Target, a BON domain-containing protein from Cupriavidus (possibly one domain of it): MGGYPAGNQSGAAAPVNPRADPAPMGMAAEMSGATSDRAITMNVKSQLLAEKGLTSSGIQVSTQDGVVRLSGTVKNDSERLTALNATRSVAGVKSVEDAMRVGK

Starting nanobody (VHH), numbered sequentially along the chain: EVQLQASGGGLVQPGGSLRLSCAASGIVSGIAIMSWYRQAPGKQREVVATIVKGDIELYQDSVEGRFTISRDMAKNTVYLQMNSLKPEDTAVYFCNARRAGDSRAQYWGQGTQVTVSS

Computed backbone of the complex, before any changes:
């Protein structure tokens, strides 16, 4: 069973060459590649936009090494929790930092 | 259960255009997010374009202005119009669907090859 170690790109030199890892992988091979922080950010933004109970427009999203930081303003505590839960569900998210404030 | 069928790939010269289609079938109610990904040989799979609720479009920087994602809600089909194609756009393209609330339940189509070469 081949598995890649989780790779953190922050603080380490980027790989200069692709690495081959011959593993007999089925459906898991589609999920074995590292999800980039850019991809995580885009997917978190899209997930938040899709949430029916989330009408706040002031949420900002950034990602570093799989840690997603949500900041800015939400309308109430219910929408804050909705945003946190939706963000945690996105593939590649290791943890979520809540820096949001409730406000208008 | 959702099934996704991607098509429309092919060989095209630099500067050319292609339109990819991804038809969704099965239990499609609640599918709120549809995306196109691509994977070039030796590179990680990357999201290229996403449409949310059929009207909000997100793009990767390298394709913005050249690619357009759209959705026909009546046909349950999402499209990727690719204009001004470059050799670096060569990849297998995959469509993906996610539900609101929990994106862990996501669905993938089989890939369609796009080759941009003179």
């Amino acid at each position: 069973m081949g598995g890649y170690p989780a790779g953190n790109q922050s603080g380490a030199a980027a790989p200069v060459n692709p690495r081959a890892d011959p593993a007999p992988m089925g459906m898991a091979a589609e999920m074995s590649g590292a999800t980039s922080d850019r991809a995580i950010t885009m997917n978190v933004k899209s997930q938040l936009l899709a949430e029916k109970g989330l009408t706040s427009s002031g949420i900002q999203v950034s990602t570093q090494d799989g840690v997603v930081r949500l900041s800015g303003t939400v309308k109430n505590d219910s929408e804050r929790l909705t945003a946190l839960n939706a963000t945690r569900s996105v593939a590649g998210v290791k943890s979520v930092e809540d820096a949001m404030r409730v406000g208008k | 259960e959702v099934q996704l069928q991607a098509s429309g790939g092919g060989l095209v010269q630099p500067g050319g255009s292609l339109r990819l289609s991804c038809a969704a079938s099965g239990i499609v109610s609640g599918i709120a997010i549809m995306s196109w990904y691509r994977q070039a040989p030796g590179k990680q799979r990357e999201v290229v374009a996403t449409i949310v609720k059929g009207d909000i479009e997100l793009y990767q920087d390298s394709v913005e202005g050249r690619f357009t994602i759209s959705r026909d809600m009546a046909k349950n089909t999402v499209y990727l119009q690719m204009n001004s194609l470059k050799p670096e756009d060569t990849a297998v393209y995959f469509c993906n669907a996610r539900r609101a609330g929990d994106s862990r339940a996501q669905y993938w189509g089989q890939g369609t090859q796009v080759t941009v070469s003179s």

The site is mostly helical, running along target residues A39 to E51, with A86 and S89 on another helical stretch. The binder's I33 (CDR1) and V52, I56 and L58 (CDR2) cover the target from M42 to A50, while framework V47 rests on target A39 and M42. Binder Y37 and R98 hydrogen-bond to target N43, with R98 also reaching S46 and Q47, and CDR3 extends toward target E51 and S89. All structures and effects on binding here are a prediction model's best guesses, not measurements. Each design is made from, and compared with, the best so far, called the parent sequence.

The K53P+Y59W design is predicted to be a far worse binder than the parent sequence. In the parent, CDR2's K53 hydrogen-bonds to the backbone of target L49 and touches A50, while Y59 only grazes target M42. Proline may distort the loop, but the variant has no reliable pose, and either substitution could be responsible.

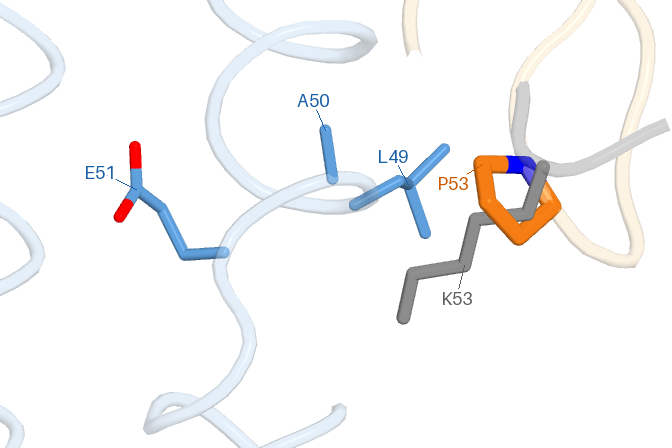
K53P laid onto the parent's pose near target L49, A50 and E51, with the old side chain gray, the new one orange and target residues blue. Here and below, any dashes link polar atoms that lie close in one sampled model; the description keeps to bonds found in a majority of the models.

For R99H+R104K, the computed call is no real difference. Both substitutions lie in CDR3. Position 99 still only brushes target Q47, and K104 settles against target S89, while binder S103 loses its hydrogen bonds to that serine. The parent sequence stays.

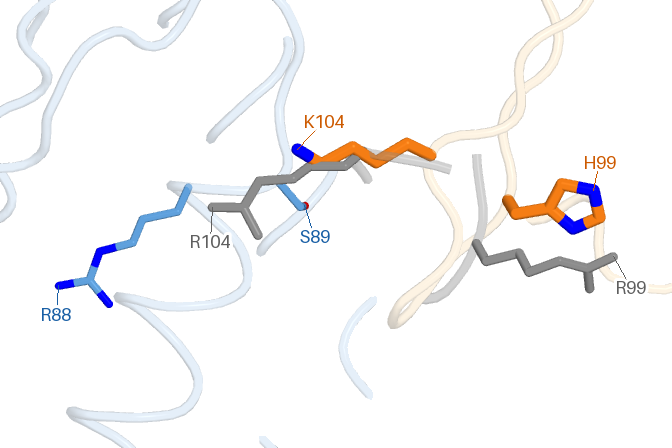
R104K and R99H, with target R88 and S89.

Relative to the parent sequence, V52Y greatly weakens the predicted association. The valine sits against target S46, L49 and A50, and with tyrosine the model finds no convincing arrangement. A large ring probably cannot fit where the binder lies so close to the helix.

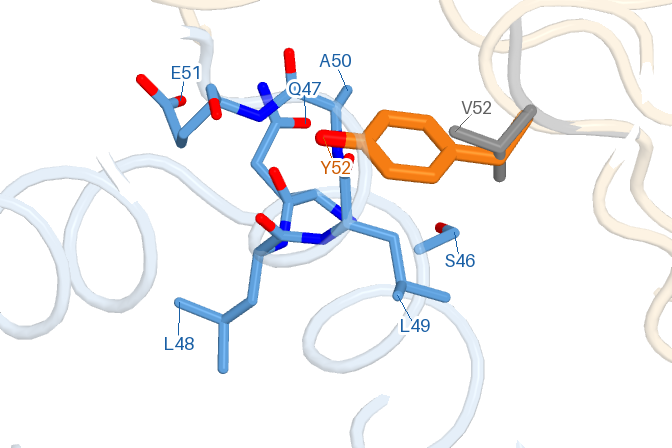
V52Y laid onto the parent's pose beside target S46 to E51.

The L58P design is expected to bind much worse than the parent sequence. Leucine covers target M42, K45 and S46, whereas the proline variant cannot be placed with confidence. Proline has less reach and no backbone NH, so it may both uncover this patch and disturb the binder's strand.

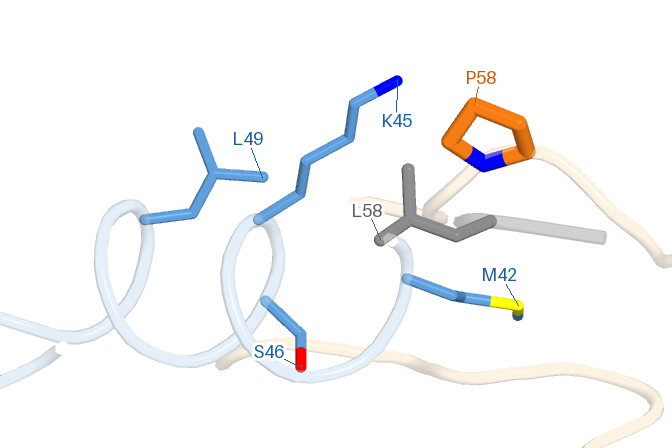
L58P laid onto the parent's pose near target M42, K45, S46 and L49.

For T50N, the computed call is better. This CDR2 threonine hardly reaches target M42 and S46, but asparagine lies against both and hydrogen-bonds to N43 and S46. Its amide can donate and accept, which plausibly suits these polar partners. The pose adjusts, bringing binder Q44 onto target A34 and taking binder L58 and R98 off target S46. T50N joins the parent sequence.

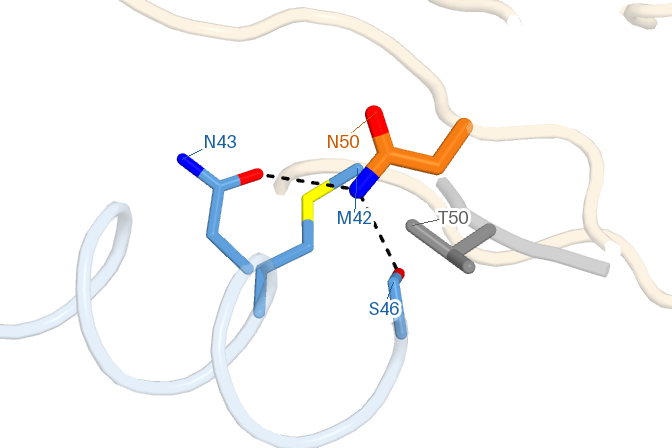
T50N with target M42, N43 and S46.

Relative to this new parent sequence, S103V leaves the predicted association about the same. The CDR3 serine hydrogen-bonds to target S89 and the V90 backbone, while valine makes no lasting contact. Those bonds seem to be worth little, perhaps because water can replace them at the edge of the site. The valine is not kept.

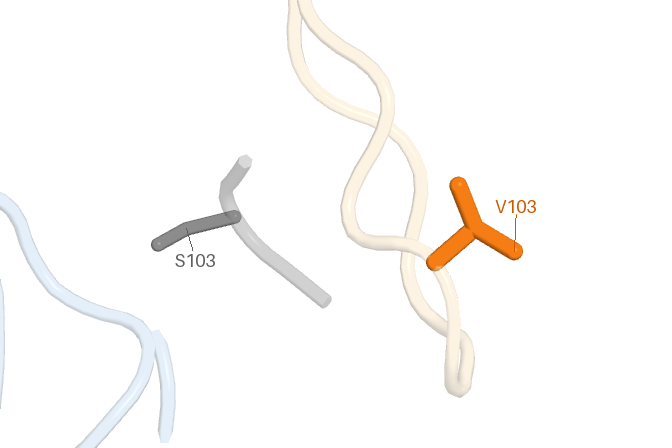
S103V, with the old binder laid onto the new pose and no target residue close enough to draw.

The I33K+N50D design is predicted to be a far poorer binder than the parent sequence. I33 spans target S46, Q47 and A50, but lysine contacts only S46, forming a hydrogen bond. D50 keeps the bond to target S46 and loses the one to N43, and CDR3's contacts rearrange. Burying two charges without charged target partners is probably costly, though their shares cannot be separated.

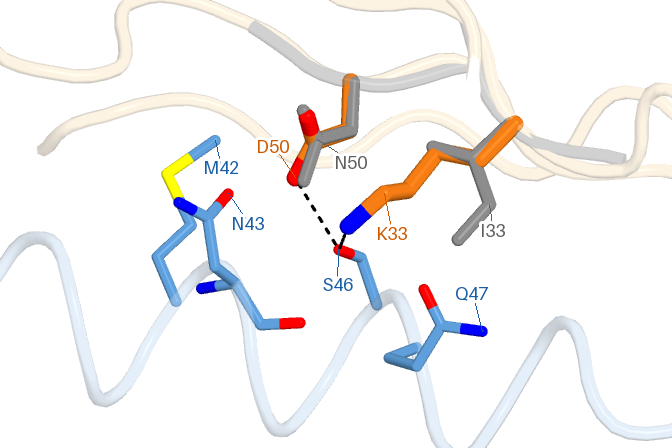
N50D and I33K near target M42, N43, S46 and Q47, with the old binder laid onto the new pose.

For L58H+R99S, the modelled verdict is worse. Histidine keeps the leucine's contacts with target M42 and K45 and adds a hydrogen bond to S46. However, position 99 loses its backbone bond to target Q47, and binder Y37 and R98 each lose a bond to target N43. The new bond apparently does not pay for those given up as the pose moves.

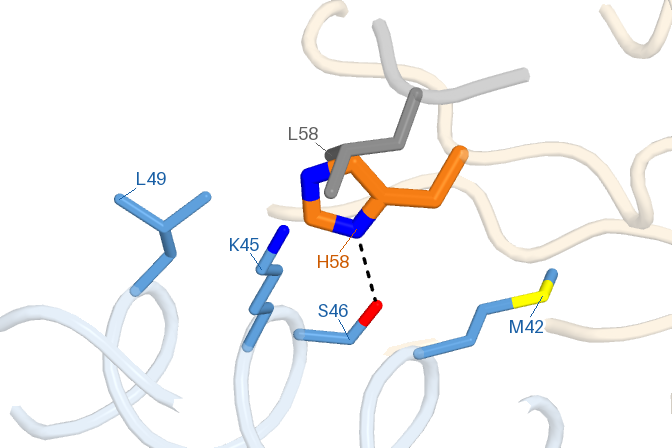
L58H with target M42, K45, S46 and L49.

Relative to the parent sequence, D102G+Q106E strengthens the predicted association. D102 only skims target Q47 and S89, and neither G102 nor either residue at 106 contacts the target steadily. The effect looks indirect: binder R104 now forms a salt bridge with target E51 and leans on A86, although binder R98, R99 and S103 lose hydrogen bonds. Glycine may let CDR3 rearrange, but neither substitution is tested alone. Both enter the parent sequence.

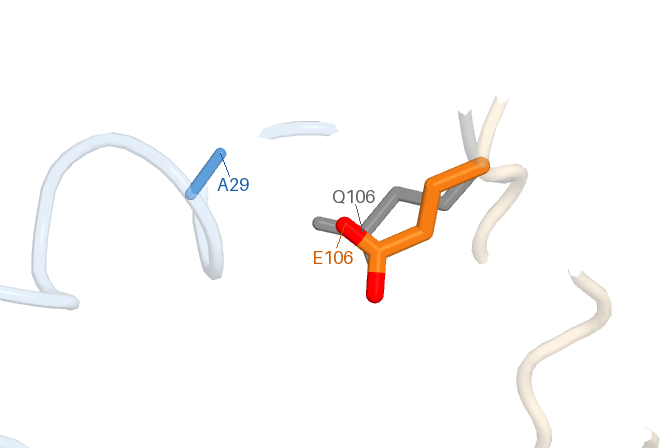
Q106E near target A29, with the old binder laid onto the new pose.

The I33S design is expected to bind far worse than the parent sequence. Isoleucine covers target S46, Q47 and A50, and with serine no dependable pose emerges. This single substitution suggests that the site needs nonpolar bulk here, even though two of those target residues are polar.

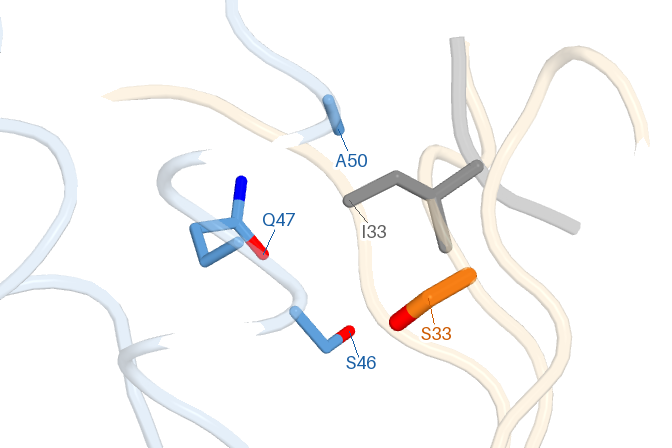
I33S with target S46, Q47 and A50.

For R99I+R104G, the computed call is worse. R99 has little contact to lose, but glycine at 104 gives up the salt bridge to target E51 and the contact with A86. Binder A100 and G101 also come away from target A50 and E51. The contacts point to position 104, without proving it responsible.

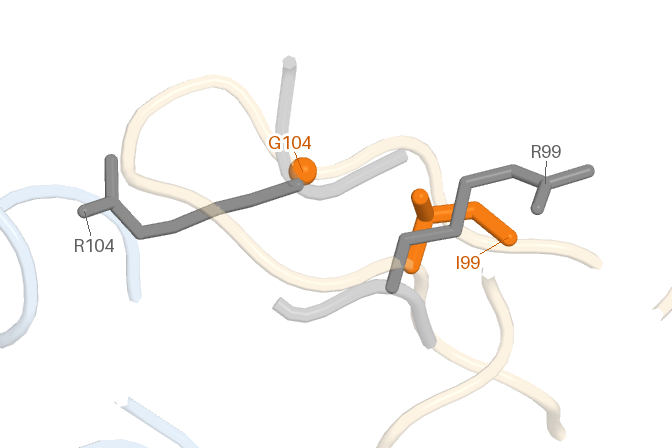
R104G and R99I, with the old binder laid onto the new pose and no target residue close enough to draw.

Relative to the parent sequence, I33F+Y59F weakens the predicted association. Phenylalanine at 33 keeps target S46 and Q47 but misses A50, and binder K53 slips off A50 too. Position 59 remains marginal beside target M42. A flat ring may fit this spot less well than branched isoleucine, so being hydrophobic is probably not enough.

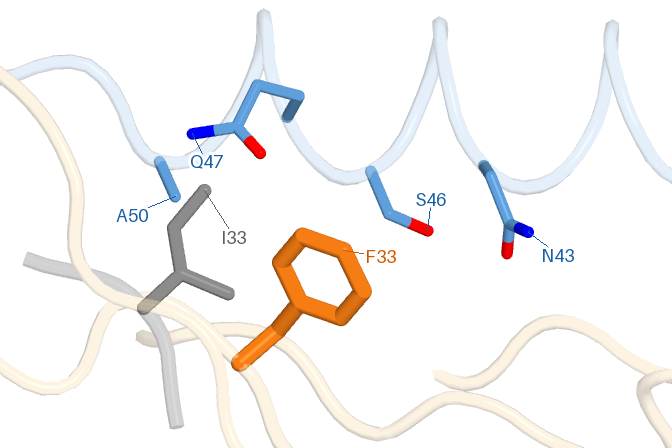
I33F with target N43, S46, Q47 and A50.

The N50T+R104Y design is predicted to be a better binder than the parent sequence. Restoring threonine gives up the asparagine's hydrogen bonds to target N43 and S46. Tyrosine at 104 trades the salt bridge for a hydrogen bond to target E51 and lies against Q47, E51, A86 and S89, bridging both helical stretches. Binder L58 also gains target S46 and L49. The ring's broad contact is a likely source of the gain, though the reversion may contribute. Both substitutions are carried forward.

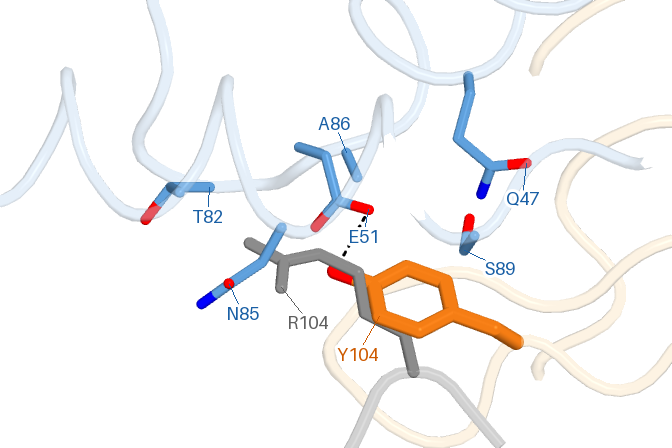
R104Y with target Q47, E51, T82, N85, A86 and S89.

For V52A+Y59H, the modelled verdict is far worse. Alanine scarcely reaches target S46 and L49 and loses A50, while position 59 still only grazes target M42. Binder K53 and L58 also lose their hold on target L49. Taken with V52Y, this suggests that position 52 needs a side chain of about valine's size, although Y59H may share the blame.

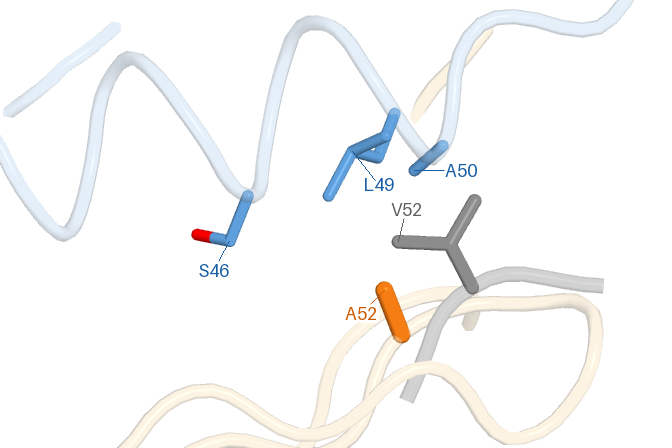
V52A with target S46, L49 and A50.

Relative to the parent sequence, T50Y+A100Y sharply weakens the predicted association. T50 lies just off target M42 and S46, and CDR3's A100 sits against target A50. With no trustworthy pose for the variant, crowding by one or both rings is only an inference.

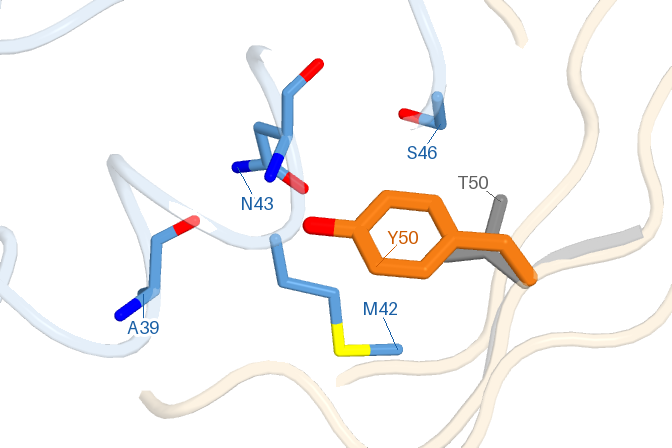
T50Y laid onto the parent's pose near target A39, M42, N43 and S46.

The L58M+Y104V design is expected to bind worse than the parent sequence. Methionine keeps target M42, K45 and S46 but misses L49. Valine at 104 touches only target S89, giving up Q47, A86 and the hydrogen bond to E51. Both positions cover less surface, so both may contribute.

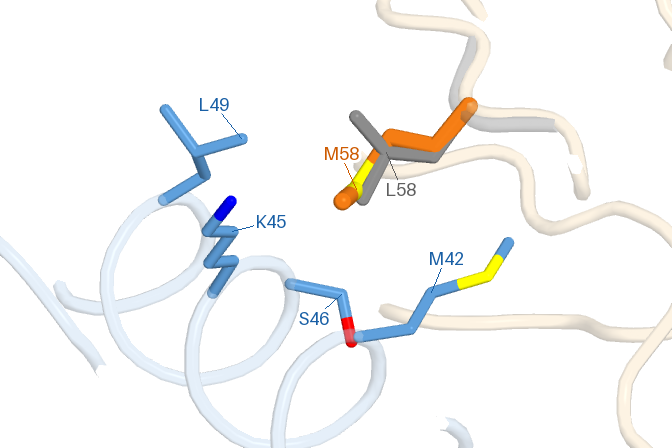
L58M near target M42, K45, S46 and L49, with the old binder laid onto the new pose.

For L58F, the computed call is worse. Phenylalanine touches the same target residues as leucine, M42, K45, S46 and L49, but the pose shifts and binder K53 loses its bond to the L49 backbone. The larger ring may preserve its own contacts at a neighbor's expense, and the parent keeps its leucine.

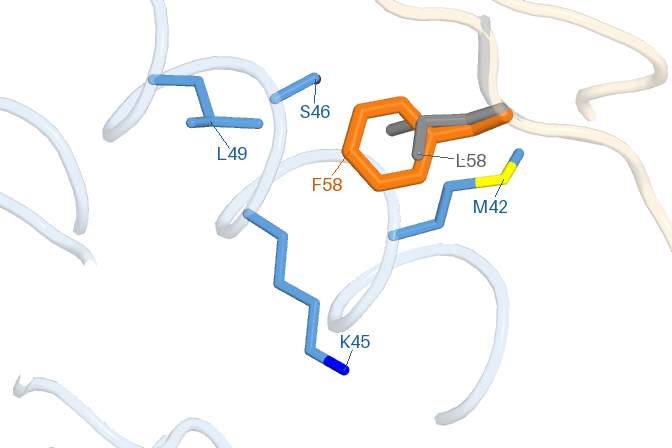
L58F near target M42, K45, S46 and L49, with the old binder laid onto the new pose.

The best design overall is D102G+R104Y+Q106E, with position 50 back at its original threonine. It has a confidently modelled interface and is predicted to bind far better than the starting nanobody.

Final sequence: EVQLQASGGGLVQPGGSLRLSCAASGIVSGIAIMSWYRQAPGKQREVVATIVKGDIELYQDSVEGRFTISRDMAKNTVYLQMNSLKPEDTAVYFCNARRAGGSYAEYWGQGTQVTVSS

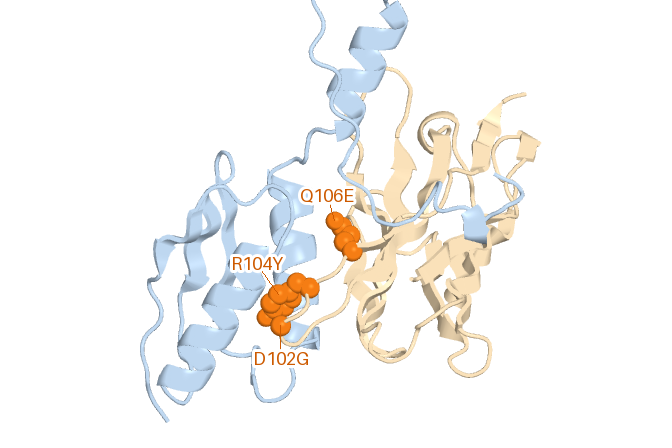
The final complex, with the target pale blue, the binder pale orange and side chains that differ from the start as orange spheres.

The predictions favor a binder that covers the target helix from M42 to A50 with medium-sized aliphatic side chains: isoleucine at 33, valine at 52 and leucine at 58. Every design that alters one of these fares worse. Around them, binder Y37 and R98 supply hydrogen bonds to target N43, R98 also engages S46 and Q47, and K53 holds the L49 backbone. Position 50 accommodates a small, neutral, polar residue, threonine or asparagine.

In CDR3, the predictions favor a side chain at 104 long enough to reach both target E51 and A86, with tyrosine the best seen, in a loop carrying G102 and E106. The hydrogen bonds of binder S103 appear dispensable. Avoid shrinking the residues at 33, 52 or 58 or replacing them with rings, and avoid proline at 58. On the weaker evidence of paired substitutions, also avoid charges at 33 and 50, proline at 53, bulky rings at 50 and 100, and short side chains at 104.